Substitutions in a nanobody against an Hpt domain

The target was an Hpt domain-containing protein from Rhodoferax.

Target sequence: MASQLSQTGPVILDIDLALSQIGDVDAMNDMIVMLEEALARDVPQVTTMLQSGDFAGANRLLHALKGFVPIFCHESFCDKVVYVEGLSKVAANPDLVAAYAGLRPHLETLLAEVSAYLAANGISA

Starting nanobody, numbered sequentially along the chain: QVQLVESGGGVVQPGRSLRLSCAASGSTFTIIQEGWYRQAPGKQRELVASIFGPKDRTNYADSVKGRFTISRDNSKNTMYLQMNSLKPEDTAVYYCYAFITDSPRPDLSGLKKYWGQGTQVTVSS

Modelled complex:
Amino acid sequence: MASQLSQTGPVILDIDLALSQIGDVDAMNDMIVMLEEALARDVPQVTTMLQSGDFAGANRLLHALKGFVPIFCHESFCDKVVYVEGLSKVAANPDLVAAYAGLRPHLETLLAEVSAYLAANGISA
Amino acid sequence: QVQLVESGGGVVQPGRSLRLSCAASGSTFTIIQEGWYRQAPGKQRELVASIFGPKDRTNYADSVKGRFTISRDNSKNTMYLQMNSLKPEDTAVYYCYAFITDSPRPDLSGLKKYWGQGTQVTVSS
């Protein structure tokens, strides 16, 4: 019975939201290029920092994510980032490693969606 | 913490000019994109003009092209909207906004959207 209702588009990336906030398609696309670069660099780096005990570094990167994801992403995803960033405010928080391991696949999905959007629109860095 | 402070609104006769200013102040930051929205009574907020990136790429709503000019003075962290040939339909509260990083470089580090408090522009005879 139920038809497949549109899981073919982005699940985390919200282009309509981003455009409504930025107001200009070209500016939005330039910022989405910056988003791709930030995710590709920072998502694995948080894991590296946690593994090496650099909890202050992990907090800085999570704080940056918390700041920019509401521009591009649905509120429910943003809440997940806020939660993990909150845990990172306490050095060596015992819940942080597991919480970030749970968040990271979603960040990787976001990165894939961002890359797919840029490719579909013929945009390169 | 960054603050945006608007000035220059007022009441003018049709055909006259106003110049709005939006000054950004705070700790170390970089403005990625900034501009002006307006909201007339009973209408949705609309983008009026914006500037993106270090090359100051501008964008304008069709209703203001040729009459309004956006510019900025990066040495003062101040954006301007020169509004010429004002019409009664330009009557609105004008809001400056900016996407600002907490980095000295134009990246997404700590990127947030900031709004001014709004300034009233009234065009009536």

All structures and binding effects described here were inferred by computation, not measured.

Step 1 gave the starting nanobody, the first template, valine in place of Phe52 in CDR2 and valine in place of Leu108 in CDR3. The variant was predicted to bind worse. Phe52 had covered target Ala27, Asp30 and Met31, whereas valine reached only Ala27. Val108 kept target Met34 and Leu35 but traded Phe68 for Met31 and Phe72. Binder Arg57 also lost its salt bridge to target Asp24. Losing the broad aromatic ring may have mattered, though neither substitution was tested alone.

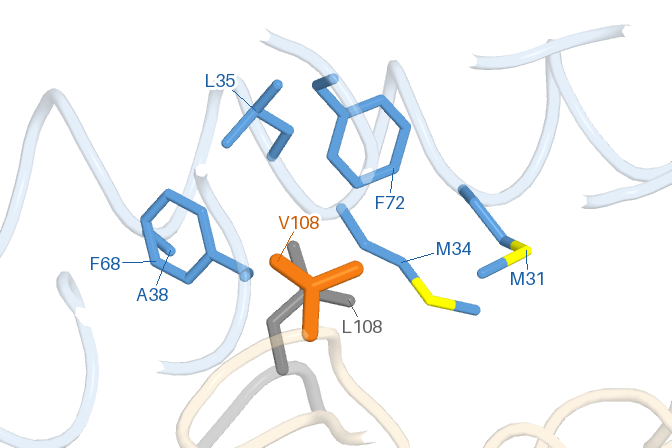
Valine in place of Leu108 near target Met34, Leu35 and Phe68, with the old side chain gray, the new one orange and target residues blue. Dashes in these pictures mark polar contacts in a single prediction; the description keeps to bonds found in a majority of the models.

Step 2 put leucine in place of both Phe99 and Asp102 in CDR3. The modelled interaction got much weaker, and no reliable pose emerged. Phe99 had rested against target Gln21, Ile22, Met31 and Ile71, while Asp102 had no consistent partner. Leucine probably filled that largely nonpolar patch less well than a ring.

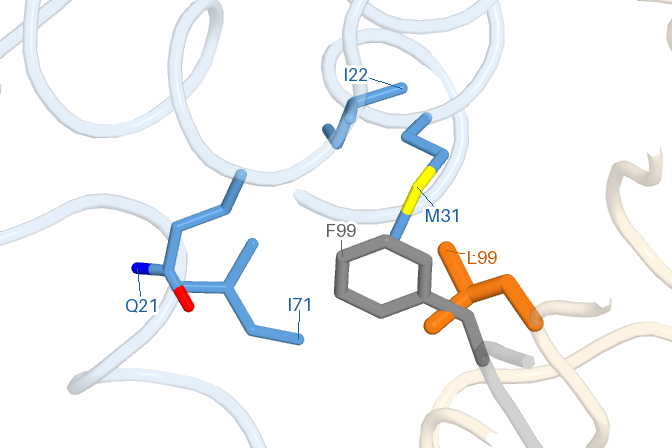
Leucine in place of Phe99, with target Gln21, Ile22, Met31 and Ile71.

Step 3 tried valine in place of Phe99 and tryptophan in place of Leu111, also in CDR3. This was expected to hurt badly, and the binder could not be placed with confidence. Leu111 had lain against target Phe68 and Ile71. Valine may have left a gap, or tryptophan may have crowded the shared surface around target Ile71.

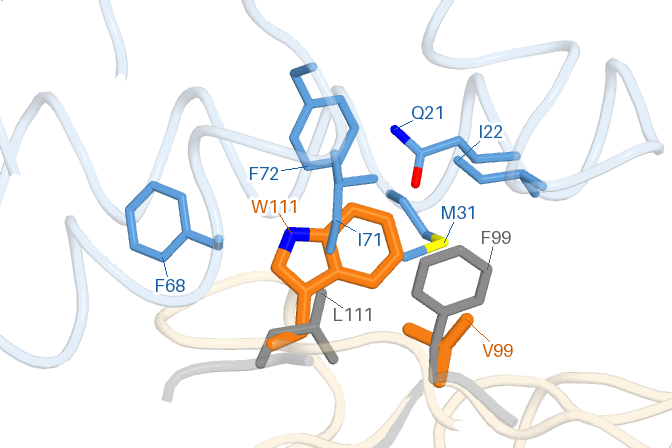
Valine in place of Phe99 and tryptophan in place of Leu111, laid onto the template's pose near target Met31, Phe68 and Ile71.

Step 4 introduced proline in place of Ile32 in CDR1 and valine in place of Leu111. The pair was predicted to be harmful. The pose shifted, with position 32 moving from target Met31 to Met34, and the shorter Val111 only grazing Met31 and Ile71. Binder Tyr37, in the framework, lost its hydrogen bond to the target Ser20 backbone, and Arg57 lost contact with target Asp24 and Asp26.

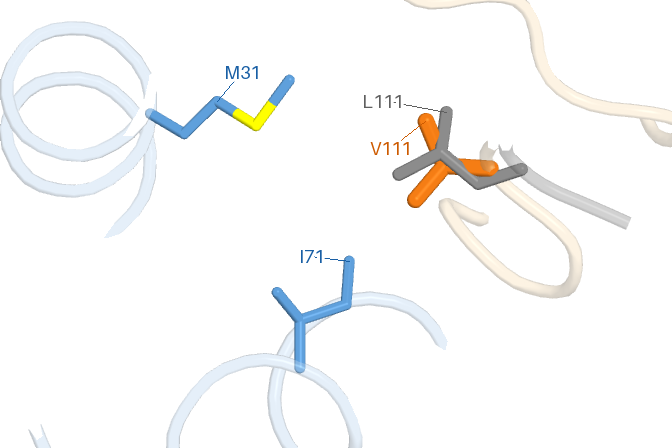
Valine in place of Leu111 near target Met31 and Ile71, with the old binder laid onto the new pose.

Step 5 used isoleucine in place of Phe52 and tyrosine in place of Leu111. By the model, binding became far less likely. Without a dependable pose, the cause was uncertain, but one substitution removed the ring over target Ala27 and Met31, and the other brought bulk and a hydroxyl to a nonpolar contact.

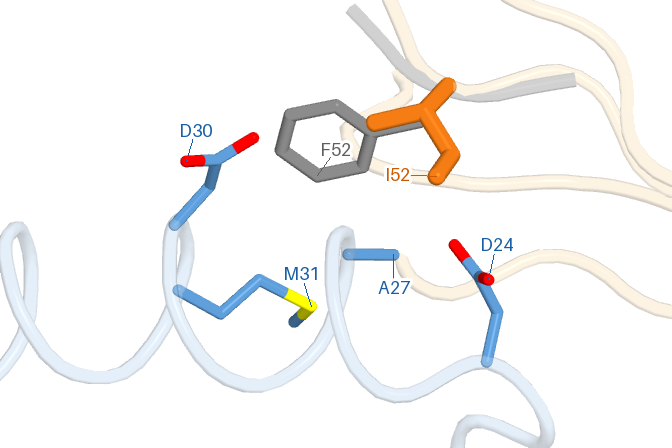
Isoleucine in place of Phe52, laid onto the template's pose near target Ala27, Asp30 and Met31.

Step 6 put glycine in place of Ser50 in CDR2 and phenylalanine in place of Tyr97 in CDR3. These were predicted to be harmless but no help. Their faint contacts, with target Asp24 and Ile22 respectively, disappeared. Nearby losses and gains seemed to cancel: binder Gln33, for example, moved its hydrogen bond from the target Ile22 backbone to that of Ala27. The starting design remained the template.

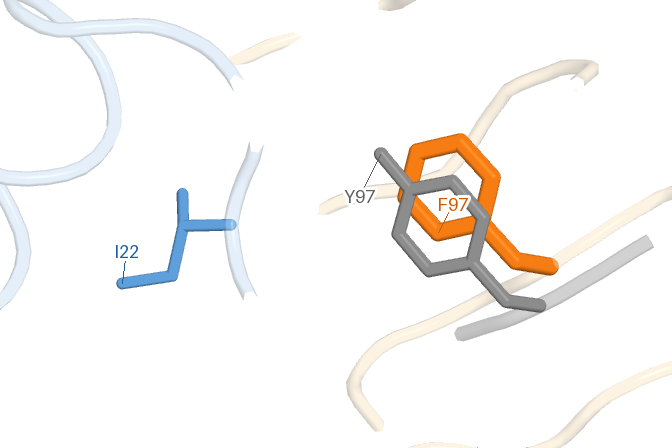
Phenylalanine in place of Tyr97, with target Ile22.

Step 7 brought tyrosine in place of Pro106 and methionine in place of Leu108, both in CDR3. The modelled interaction got stronger, and this variant became the template. Tyr106 only brushed target Met34, as proline had. The long, flexible Met108 kept target Met34, Leu35 and Phe68 and added Ala38 and Phe72, while Arg57 lost its salt bridge to target Asp24. Either wider nonpolar packing or an altered loop shape could have been responsible.

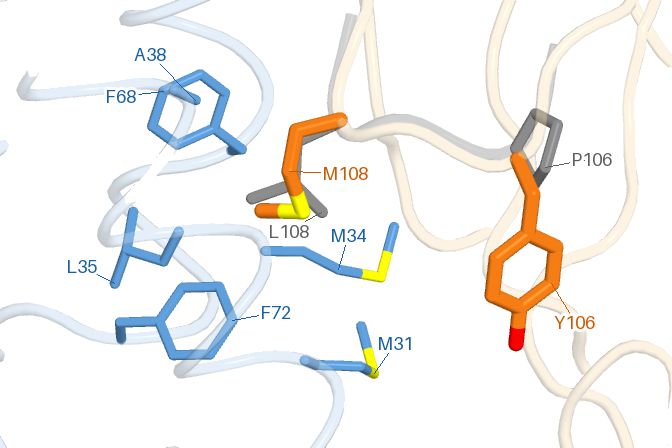
Tyrosine in place of Pro106 and methionine in place of Leu108, with target Met34, Leu35, Ala38, Phe68 and Phe72.

Step 8 tried valine in place of Tyr106 and glutamine in place of Leu111. The variant was predicted to bind far worse and had no trustworthy pose. Leu111 had packed against target Ile71, probably a poor partner for a polar amide, although removing Tyr106 may also have contributed.

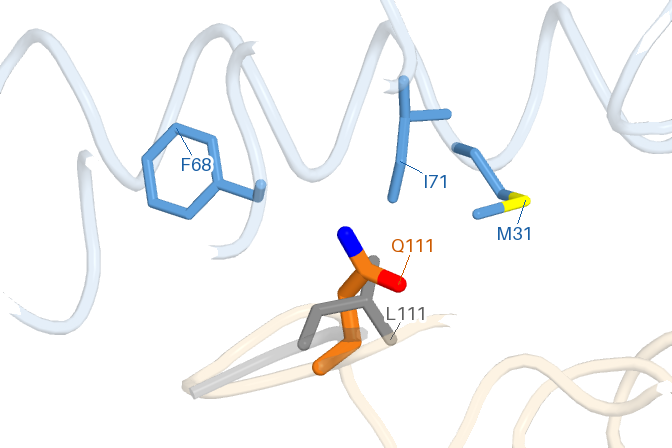
Glutamine in place of Leu111, laid onto the template's pose near target Met31, Phe68 and Ile71.

Step 9 placed threonine at two sites, in place of Arg57 in CDR2 and Lys113 in CDR3. Both together were expected to hurt. Arg57 had formed a salt bridge with target Asp30 and a hydrogen bond to the Asp26 backbone, whereas Thr57 merely rested on Asp24. Lys113 had hydrogen-bonded to the target Gln21 backbone, but Thr113 only skimmed Ile71. Threonine, short and uncharged, apparently could do neither job.

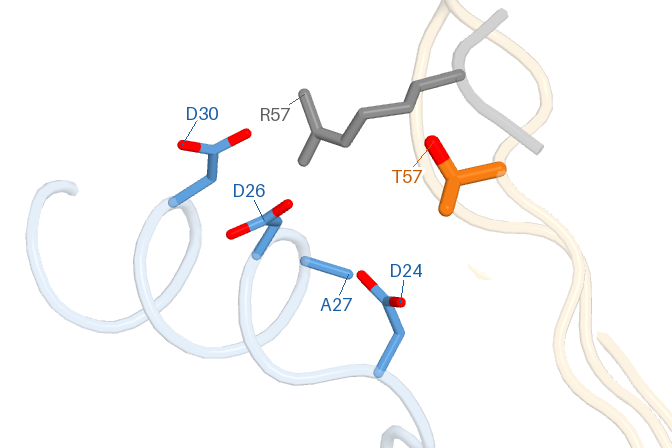
Threonine in place of Arg57, with target Asp24, Asp26, Ala27 and Asp30.

Step 10 introduced aspartate in place of Asn59 in CDR2 and arginine in place of Gly110 in CDR3. Predicted binding became far weaker, with no settled pose. Asn59 had sat against target Asp24, where another negative charge would probably be repelled. Gly110 had lightly touched target Ala64, and arginine may have fitted poorly there.

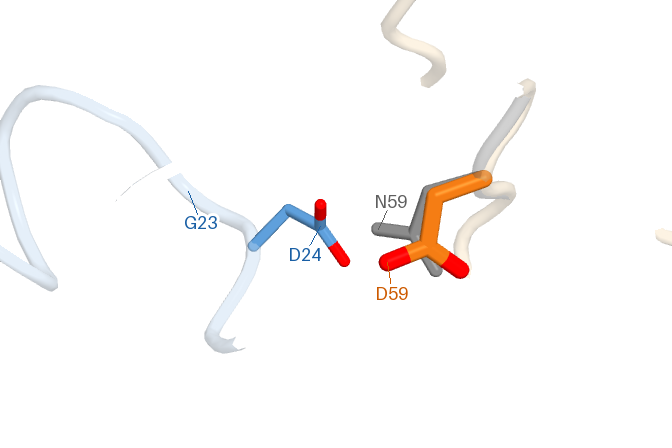
Aspartate in place of Asn59, laid onto the template's pose near target Gly23 and Asp24.

Step 11 used serine in place of Asp107 in CDR3 and methionine in place of Lys113. This was predicted to be very harmful. Position 107 stayed in marginal contact with target Met34. Met113 lay against target Gln21 but could not donate lysine's hydrogen bond, and binder Ile32 lost its packing on target Met34. These modest changes did not fully explain so large a drop.

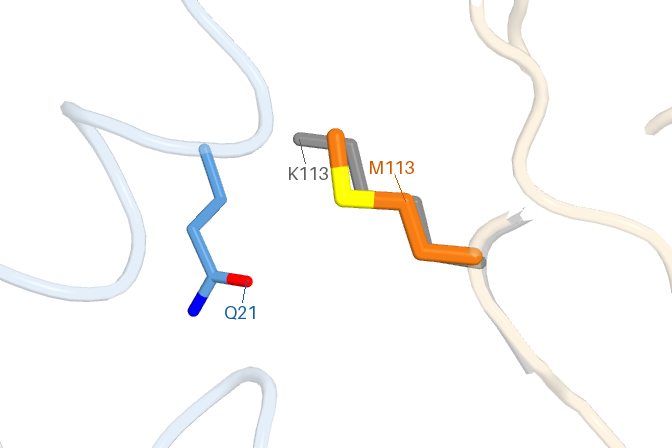
Methionine in place of Lys113, with target Gln21.

Step 12 put asparagine in place of Phe52 and histidine in place of Gly110. The model made this variant less likely to bind. Asn52 kept target Ala27 and hydrogen-bonded to Asp30, but lost Met31. His110 packed against target Ala64 and bonded to the Arg60 backbone. The new hydrogen bonds perhaps failed to make up for the ring's nonpolar coverage.

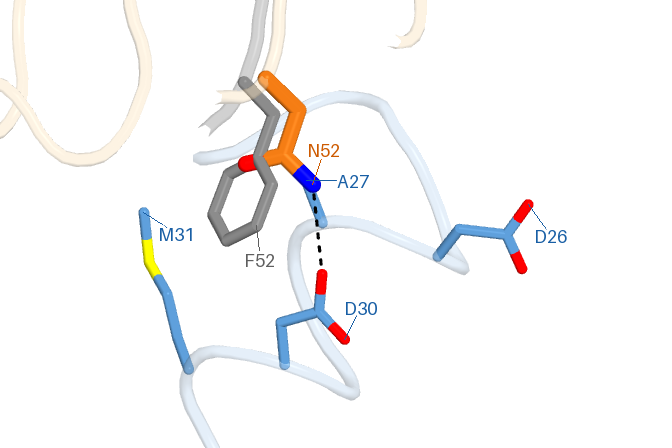
Asparagine in place of Phe52, with target Ala27, Asp30 and Met31.

Step 13 tried leucine in place of Gly53 in CDR2 and leucine in place of Met108. The variant was predicted to bind better and became the template, retaining Tyr106. Leu53, like glycine, had no steady target contact, and the restored Leu108 gave up target Ala38 and Phe72. However, binder Lys55 gained packing and a salt bridge with target Asp30, possibly because Leu53 reshaped CDR2. Methionine's extra reach was evidently dispensable.

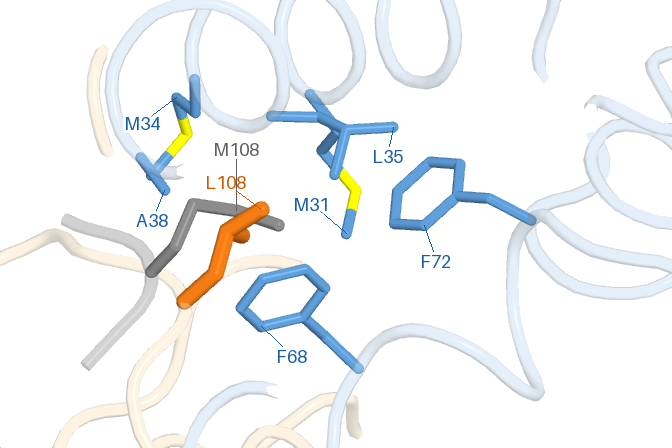
Leucine in place of Met108, with target Met34, Leu35, Ala38, Phe68 and Phe72.

Step 14 brought isoleucine in place of Asp107 and glutamine in place of Lys113. The modelled interaction weakened. Gln113 preserved the hydrogen bond to the target Gln21 backbone, and Ile107 just grazed target Met34 and Arg41. The contacts offered little explanation, though both substitutions removed a charge.

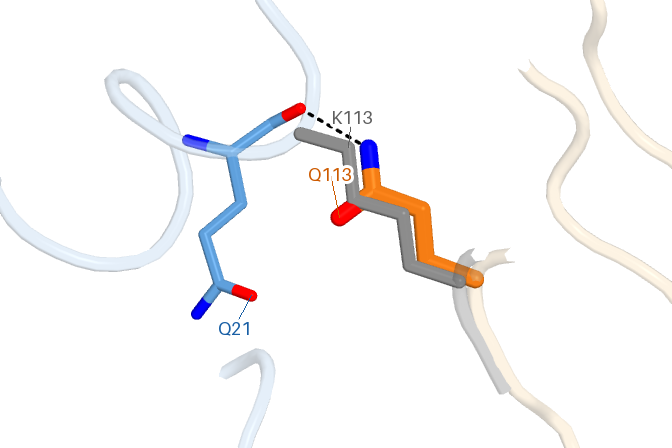
Glutamine in place of Lys113, with target Gln21.

Step 15 used isoleucine in place of Phe52 and asparagine in place of Leu111. They were expected to hurt severely, and no credible pose was found. The ring over target Ala27, Asp30 and Met31 was gone again, and a polar group replaced the leucine facing target Ile71. Either could have undermined the nonpolar packing.

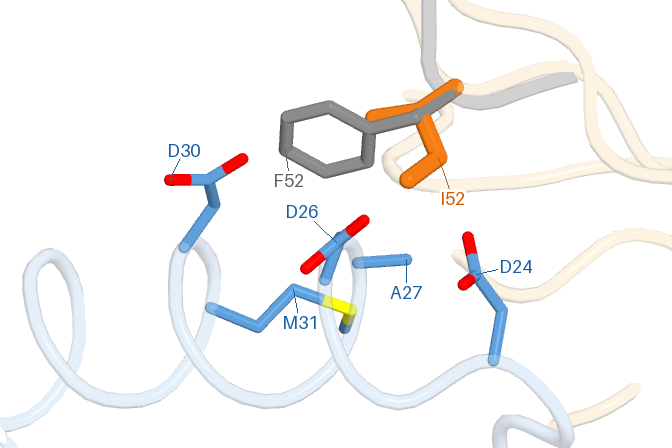
Isoleucine in place of Phe52, laid onto the template's pose near target Ala27, Asp30 and Met31.

Step 16 put asparagine in place of both Phe99 and Asp102. Binding was far less likely, by the model. Asn99 made only glancing contact with target Gln21, Ile22 and Met31 and lost Ile71, while position 102 lost a slight touch on target His63. Binder Arg57 also lost its hydrogen bond to target Asp26. As with leucine and valine, a smaller side chain at 99 seemed to underfill the patch.

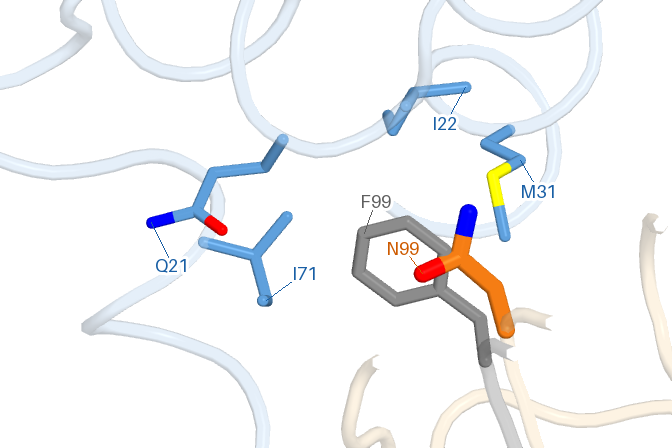
Asparagine in place of Phe99, with target Gln21, Ile22, Met31 and Ile71.

Step 17 introduced lysine in place of Arg57 and methionine in place of Asp107. The variant was predicted to bind worse. Lys57 kept the positive charge but only brushed target Asp26, losing the hydrogen bond there and the salt bridge to Asp30. Met107 made slight contact with target Met34 and Arg41. Arginine's longer reach and broad guanidinium group may have mattered beyond charge alone.

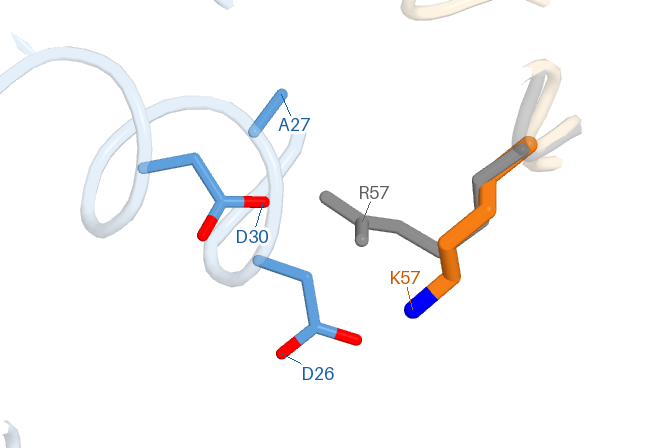
Lysine in place of Arg57, with target Asp26, Ala27 and Asp30.

The best design was the template from step 13, which differed from the start only by Leu53 and Tyr106. It was predicted to bind far better than the start, with moderate confidence in its interface. Neither new side chain made a firm target contact, suggesting an indirect benefit through loop shape.

Final sequence: QVQLVESGGGVVQPGRSLRLSCAASGSTFTIIQEGWYRQAPGKQRELVASIFLPKDRTNYADSVKGRFTISRDNSKNTMYLQMNSLKPEDTAVYYCYAFITDSPRYDLSGLKKYWGQGTQVTVSS

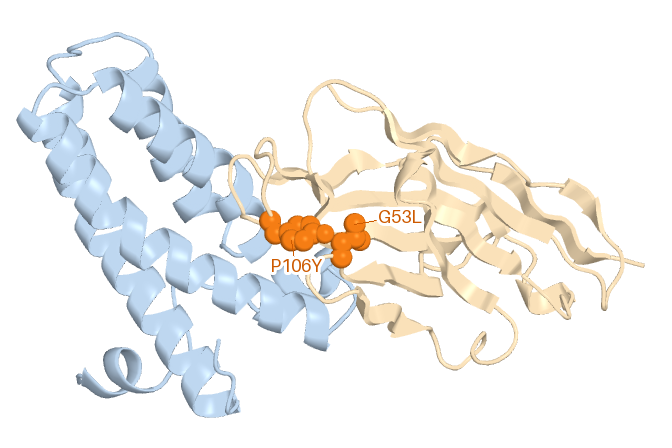
The whole final complex, with the target pale blue, the binder pale orange and side chains differing from the start as orange spheres.

Overall, the predictions favored nonpolar coverage of the target's helices: phenylalanine at binder position 52 over target Ala27 and Met31, phenylalanine at 99 against Ile22, Met31 and Ile71, leucine at 111 against Ile71, and leucine or methionine at 108 against Met34, Leu35 and Phe68. Binder Ile32 added packing on target Met31. Alongside these, they favored binder Lys55 and Arg57 facing target Asp30, a neutral Asn59 beside Asp24, and hydrogen bonds from binder Gln33 and Lys113 to the target backbone at Ile22 and Gln21.

The predictions disfavored smaller side chains at binder positions 52 and 99, aromatic, shorter or polar ones at 111, bulk at 110, an acid facing target Asp24, and replacing Arg57, Asp107 or Lys113. Because substitutions always came in pairs, these preferences were inferred from combined effects.